# Varying a minibinder against an archaeal ADP-ribose pyrophosphatase

The target was ADP-ribose pyrophosphatase from Archaea.

Target sequence: MSDDWPVRSTKTEFECPWFSVGYDEVETPDGSTSEYYWVDRPQDALAIVAIDGNDLVMVEQYRPKLRKHFLECPGGHVEGNESFEEGAARELREETGLSADKFNHLTTYYPTATARYERAVVVAEELKKGESIPDDQEFINWQYVPVNEAFDIAMNAPTTGWTLTPLLIASKRGYI

Starting binder sequence: SRRPGRDLPKDIVEEIHEIAREMGVSEDAVAAALMLLLADDLEFVSKEEEEEMAEQLAKLSPEQIQEIKERFIEIL

Here is the predicted structure of the unmutated complex.
């Protein structure tokens, strides 16, 4: 394996409340230097693999730029000083009204090669109906999906990064 | 149409700077208008982030917002 490419300097070029952009000056293998831009965000994201026996809790999400509905793992951002597991508990309840007795943060991954913000995968087990929700609270459309069907969908057509990657990670770790 | 395969984050930053200078508005306001296009791509925008966007967007006219969006559509 070749060595990492040396980083000669780094600069945050722009920062606003929602993202930051900067670059590293990197020495490439041919000995020249180039600027490699990156994007970061204030908060990492998380996806939830919520398991009920042989079923998964999945949400329906319309993605306007892809002109399609997708079945995806529930997810969102961590807030304040939450752990990934605390954020998963909050997001699961907000999106579905469900709670879980067990949460396990499995790992994180980068959504794209330009992203410095990360997406965590959290498994939720021992699901149950959550506490009362205010009357004006709306849940996202969600459903139970058999694990095999979820994988058939994810493996046989393009999906977003909220479906295949969390499912494969949870499967590799023996949860589904 | 799109520019040749370029460094999208760099192009976005350059356009933010240029628009802010040309319109005499803050870069945060320009970025808030850009967020109207990006919110789905960033996949989750917190309630706090939405409130900040609304605050910044209030500093722009509807015409400025539309012009900013159109300029970024050519880049994105």
């Amino acid at each position: 394996m070749s060595d990492d490419w040396p980083v000669r300097s780094t600069k945050t070029e722009f920062e606003c409340p929602w993202f930051s952009v900067g670059y590293d000056e990197v020495e490439t293998p041919d000995g020249s230097t180039s600027e490699y831009y990156w994007v970061d965000r204030p908060q990492d994201a998380l996806a939830i693999v919520a398991i009920d026996g042989n079923d998964l809790v999945m949400v329906e999400q319309y993605r306007p730029k892809l002109r399609k509905h997708f079945l995806e793992c529930p997810g969102g951002h961590v807030e304040g000083n939450e752990s990934f597991e605390e954020g998963a508990a909050r997001e699961l309840r907000e999106e579905t009204g469900l709670s879980a007795d067990k949460f396990n943060h499995l790992t994180t991954y980068y959504p794209t090669a330009t992203a410095r913000y990360e997406r965590a995968v959290v498994v939720a087990e021992e699901l149950k109906k959550g506490e009362s929700i205010p009357d004006d609270q709306e849940f996202i459309n969600w459903q139970y999906v058999p694990v095999n069907e979820a994988f058939d969908i994810a493996m046989n057509a393009p999906t977003t990064g909220w479906t295949l990657t969390p499912l494969l990670i949870a499967s590799k770790r023996g949860y589904i | 149409s799109r520019r040749p395969g370029r460094d999208l984050p760099k192009d976005i930053v350059e356009e933010i700077h240029e628009i802010a200078r040309e319109m005499g508005v803050s870069e945060d306001a320009v970025a808030a208008a850009l967020m109207l296009l990006l919110a789905d791509d960033l996949e989750f925008v917190s309630k706090e982030e939405e409130e900040e966007m609304a605050e910044q967007l209030a500093k722009l006219s509807p015409e400025q917002i539309q012009e900013i969006k159109e300029r970024f559509i050519e880049i994105l």

All structures and outcomes described here were predicted by computation, and none was measured experimentally.

## 1. K10I and F44E

Binder Lys10 formed a salt bridge with target Glu35 and lay against Tyr37. Phe44, in a binder loop, touched target Gly75, Gly76 and Trp162 and made backbone hydrogen bonds to Arg41 and His77. The mutant gave a predicted loss, so the starting sequence remained the working design. Ile10 kept the tyrosine contact without the salt bridge, while Glu44 traded the ring's packing and the His77 bond for an ion pair with target Arg63. Either swap could have been responsible.

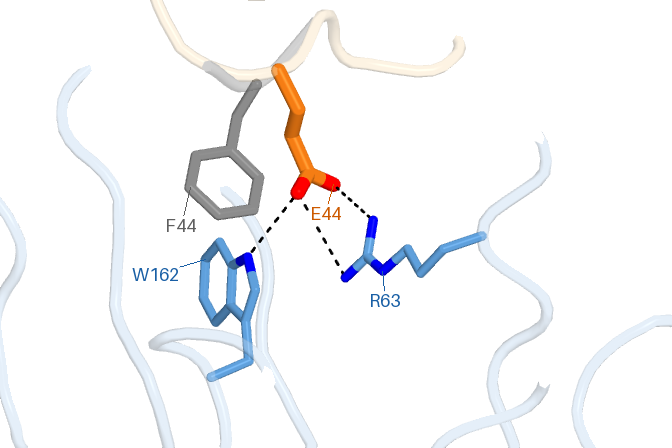
F44E near target Arg63 and Trp162, with the old binder laid onto the new pose, the old side chain gray, the new one orange and target residues blue. Here and below, any dashes link polar atoms that lie close in one sampled model; some don't hold up in repeat predictions, and the text doesn't count them.

## 2. V13M

Val13, in the binder's first helix, nestled against target Glu13, Phe14 and Val21. Methionine was predicted to be very harmful. The mutant could not be placed reliably on the target, perhaps because the longer side chain overfilled this site.

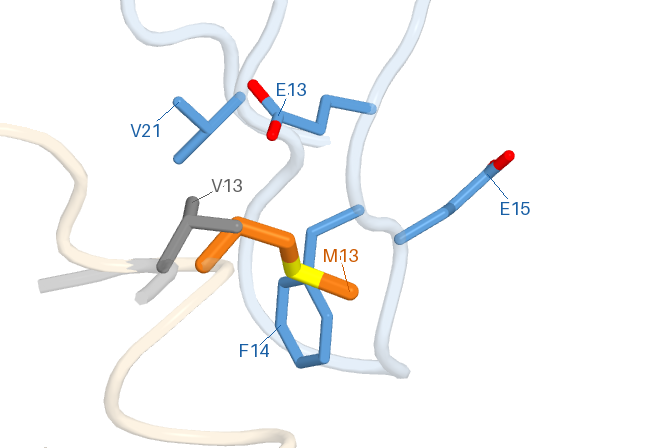
V13M laid onto the earlier pose, beside target Glu13, Phe14 and Val21.

## 3. D28F, A32W and F44Q

In the binder's second helix, Asp28 touched target Pro17 and Ala32 touched Trp18, while loop residue Phe44 lay on target Gly75, Gly76 and Trp162. The modelled interface deteriorated sharply, leaving no dependable arrangement to inspect. The new aromatic rings may have crowded the target loop, although removing Phe44 could also have mattered.

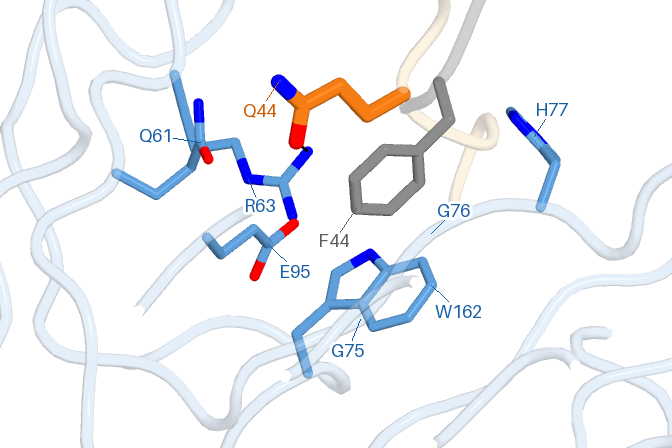
F44Q with target residues including Gly75, Gly76, His77 and Trp162.

## 4. K10L, H17N and M35V

Binder Lys10 paired with target Glu35, His17 grazed target Glu13 and Phe14, and Met35 rested on target Trp18 and Phe19. Together the swaps were predicted to weaken binding greatly. No trustworthy complex emerged. Leucine cannot form a salt bridge and valine lacks methionine's reach toward aromatic rings, making both plausible causes.

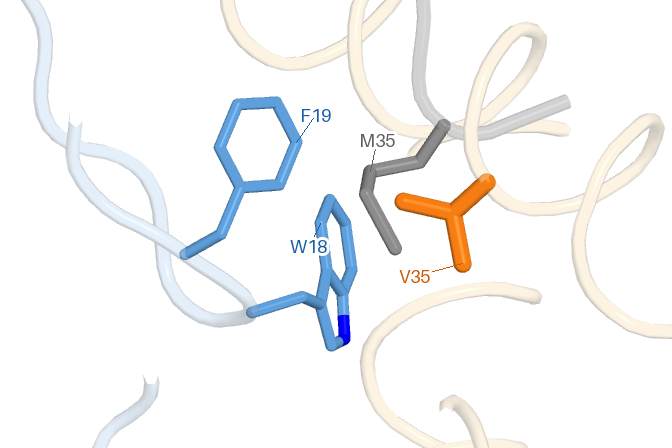
M35V beside target Trp18 and Phe19.

## 5. E52T

Glu52, in the binder's third helix, leaned on target Pro17 and Trp18. The swap was predicted to be harmless but offered no clear advantage and was not kept. Threonine touched the same residues, suggesting that this contact did not require a negative charge.

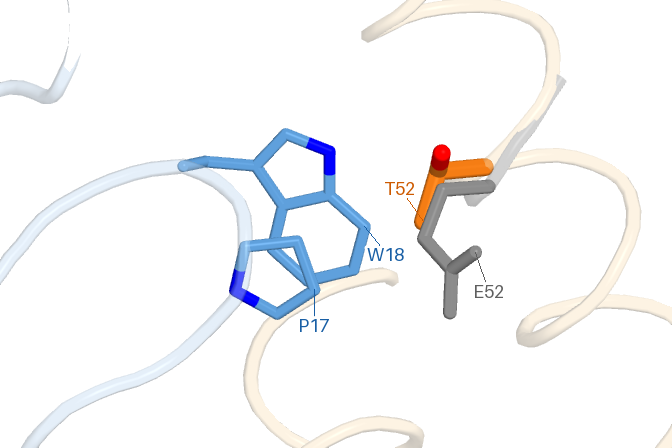
E52T beside target Pro17 and Trp18.

## 6. P9L and E52A

Pro9, in the binder's first helix, contacted target Tyr37 and Val39, and Glu52 contacted target Pro17 and Trp18. The modelled interface improved, and this mutant became the working design. Leu9 kept proline's partners and added target Val21 and Trp38. Ala52 preserved glutamate's contacts, though binder Val13 lost touch with target Glu13. Broader hydrophobic packing by leucine was a likely explanation, but neither swap was tested alone.

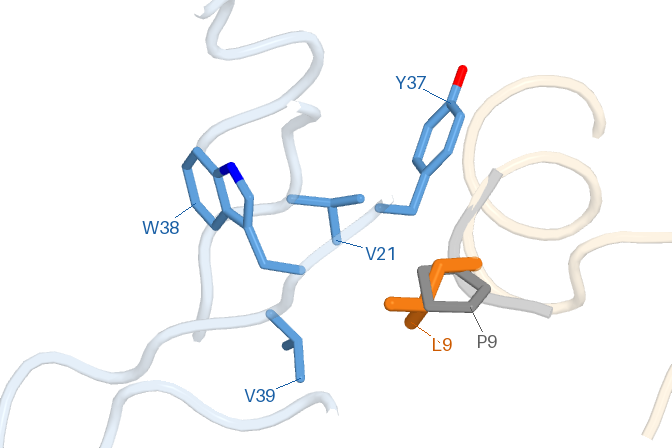
P9L among target Val21, Tyr37, Trp38 and Val39.

## 7. A32L

The methyl group of binder Ala32 sat against target Trp18. Leucine was predicted to destabilize the complex severely, and the binder's placement became uncertain. Along with the earlier mutant containing A32W, this suggested little room between the helix and the target's indole ring.

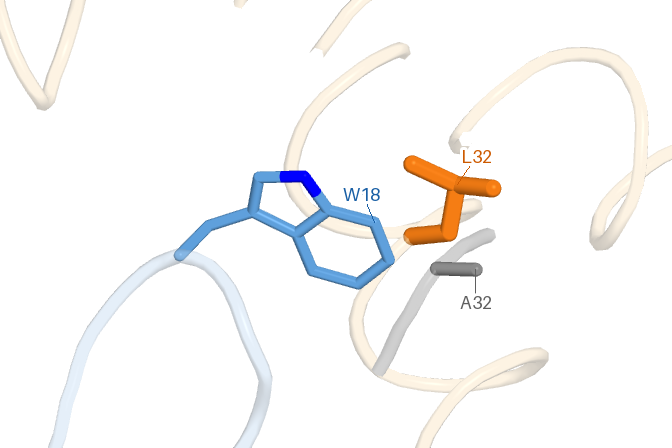
A32L beside target Trp18.

## 8. I73N

Ile73, in the binder's fourth helix, had no persistent contact with the target. The swap produced a predicted gain and was carried forward. Asn73 also lacked a stable partner on the target, so the contacts did not explain the result.

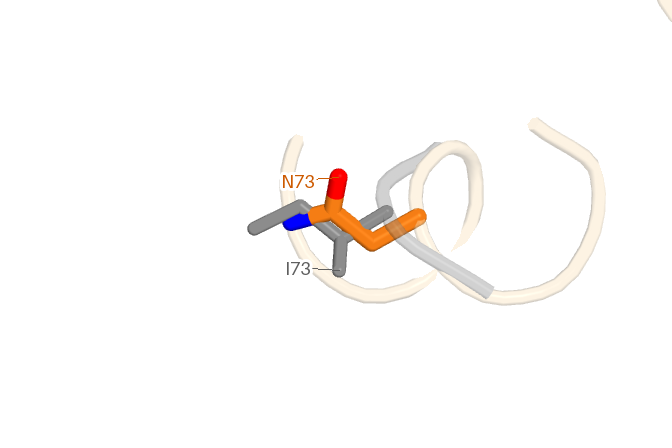
I73N, with no target residue near enough to be drawn.

## 9. L9P, F44P and S46T

Binder Leu9 covered target Val21, Tyr37, Trp38 and Val39. Phe44 now lay against target Gly76 and His77 with a backbone hydrogen bond to Arg41, and binder Ser46 brushed target Glu79. The combination was predicted to be harmful and was set aside. Pro9 no longer reached target Val21 or Trp38, although Pro44 added target Trp162 and Thr46 settled against target His77 and Glu79. Lost packing at position 9, or a stiffer loop, may have outweighed these additions.

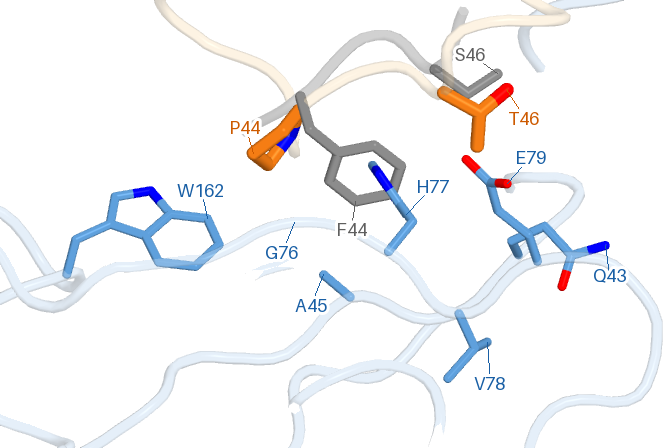
F44P and S46T near target Gly76, His77, Glu79 and Trp162.

## 10. F44N, V45I and S61T

These swaps all lay in binder loops. Phe44 contacted target Arg41, Gly76 and His77, Val45 only skimmed target Arg41, and Ser61 had no lasting target partner. The mutant was predicted to strengthen binding and became the working design. Asn44 lay against target Gly75 and hydrogen-bonded to its backbone, while binder Asp28 regained contact with target Pro17. Ile45 remained peripheral and Thr61 unengaged. An amide suits the exposed backbone of glycine and may have helped, but its contribution was not isolated.

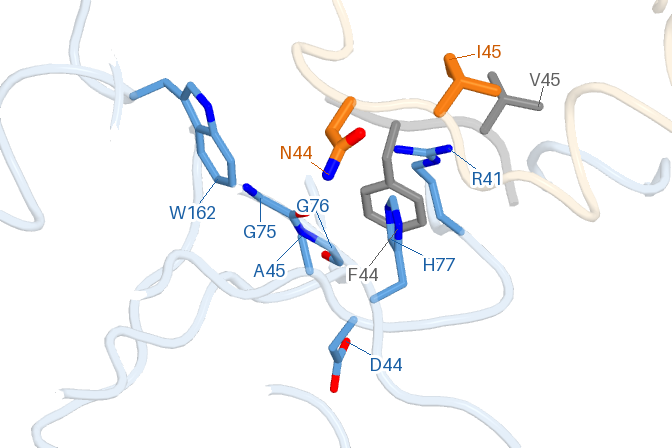
F44N and V45I near target Arg41, Gly75, Gly76 and His77.

## 11. H17W and L38Q

His17, in the binder's first helix, lightly touched target Glu13 and Phe14, whereas Leu38 in the second made no consistent contact. The result was a predicted loss. Trp17 pressed against target Glu13, Gln38 grazed target Lys65, and Ala31 gained target Phe19. However, Leu9, Asp28 and Asn44 lost their packing against target Val21, Pro17 and Gly75, respectively, suggesting that the binder had shifted.

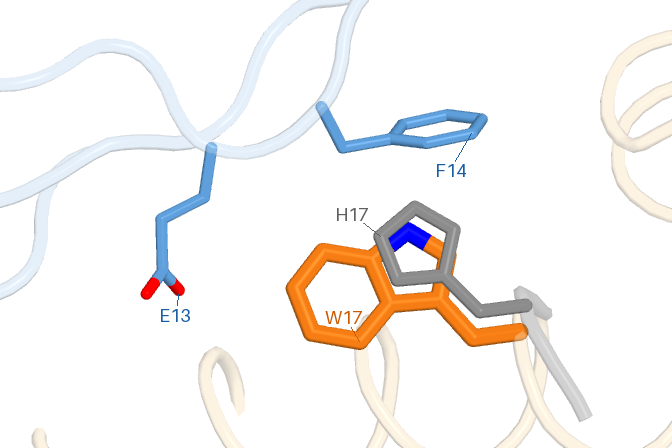
H17W beside target Glu13 and Phe14.

## 12. N44P, K47E and A52K

Binder Asn44 bonded to target Gly75. In the third helix, Lys47 just reached target Gln137, and Ala52 touched target Trp18. These swaps were predicted to destabilize the complex. Pro44 contacted target Arg41, Gly76 and Trp162, Glu47 had no regular partner, and Lys52 added target Pro17. Proline cannot donate a hydrogen bond and may have reshaped the loop, since neighboring Leu42 and Glu43 lost their packing on target Arg41 and Trp162, respectively. The other swaps could also have contributed.

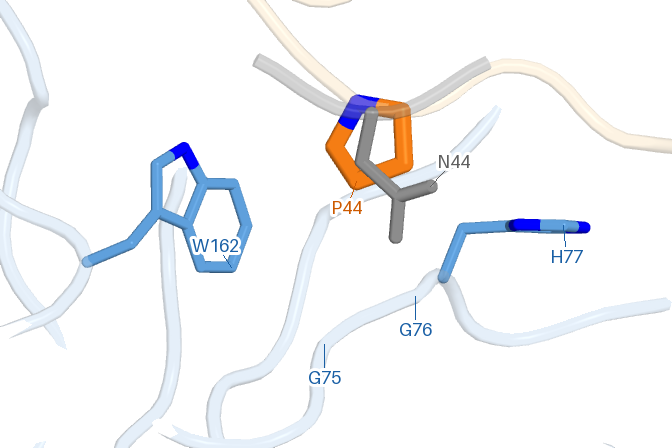
N44P near target Gly75, Gly76, His77 and Trp162.

## 13. L42E and A52V

Leu42, at the end of the binder's second helix, rested on target Arg41, and Ala52 on target Trp18. The modelled interface deteriorated. Glu42 and Lys47 formed salt bridges with target Arg119 and Asp136, respectively, and Val52 added target Pro17, but Asn44 lost its packing against target Gly75. The new ion pairs perhaps failed to repay the cost of replacing a hydrophobic contact with a charge, though valine's role remained unresolved.

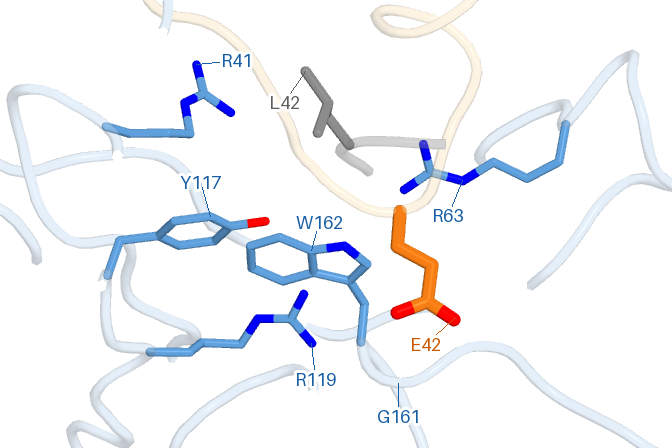
L42E among target Arg41, Arg63, Arg119 and Trp162.

## 14. I16E and S46F

Ile16, in the binder's first helix, lay against target Phe14, and loop residue Ser46 brushed target His77. A large predicted loss followed, with no credible docking arrangement. A carboxylate facing the phenylalanine ring, excess bulk in the loop, or both could have caused it.

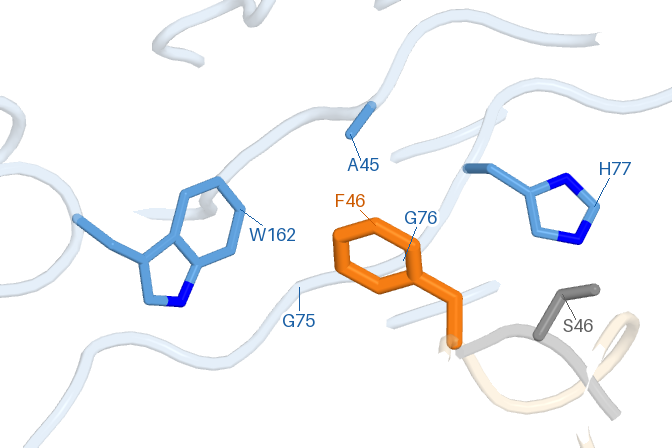
S46F near target Gly75, Gly76, His77 and Trp162.

## 15. L42D

Binder Leu42, which leaned on target Arg41, was swapped alone. Aspartate was predicted to weaken binding markedly. It formed a salt bridge with target Arg119 and hydrogen bonds with Trp162, but binder Glu43 lost its salt bridge and packing with those same residues, and Leu9 lost target Val21. As with the L42E mutant, an acid here seemed to gain its ion pair at the expense of existing contacts.

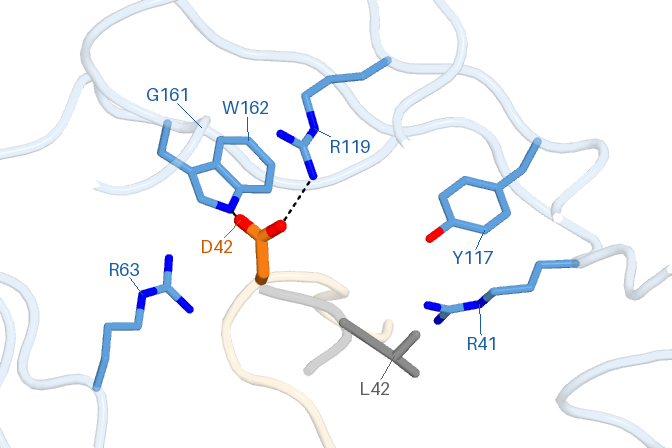
L42D among target Arg41, Arg63, Arg119 and Trp162.

## The final design and what the target favors

Mutant 10 was the best overall. It carried P9L, F44N, V45I, E52A, S61T and I73N, and its confidently modelled interface represented a large predicted gain over the start.

Final binder sequence: SRRPGRDLLKDIVEEIHEIAREMGVSEDAVAAALMLLLADDLENISKEEEEAMAEQLAKLTPEQIQEIKERFNEIL

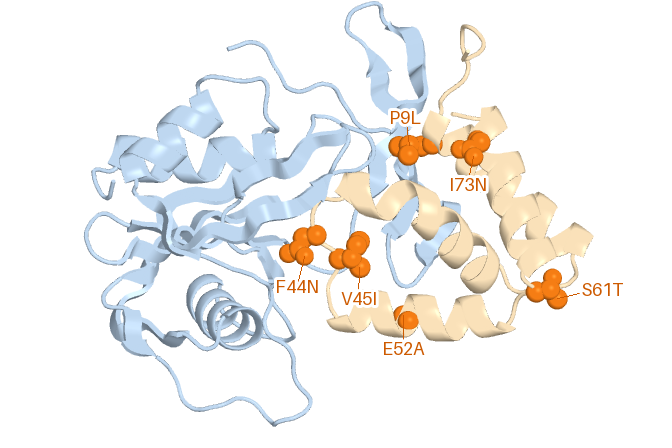
The final complex, with the target pale blue, the binder pale orange and side chains that differ from the start as orange spheres.

The predictions favored closely fitted nonpolar side chains against the target's aromatic surface. Binder Leu9 covered the patch around target Tyr37, Val13 and Ile16 met target Phe14, and Ala31, Ala32, Leu34 and Met35 lined target Trp18 and Phe19. Single swaps gave the clearest evidence for keeping positions 13 and 32 compact, whereas position 52 did not need its charge.

Elsewhere, the favored design used polar partners. Binder Lys10, Asp41, Glu43 and Glu49 paired with target Glu35, Lys65, Arg119 and Arg41, respectively, and Asn44 bonded to the backbone of target Gly75. Asparagine was also preferred at binder position 73, for no evident reason.

The predictions argued against replacing Leu42 with an acid, despite the nearby target arginines. Less certainly, because the swaps came in groups, they disfavored proline at binder positions 9 and 44, an acid at 16, and removal of Lys10. Added contacts were often not enough when established ones were lost.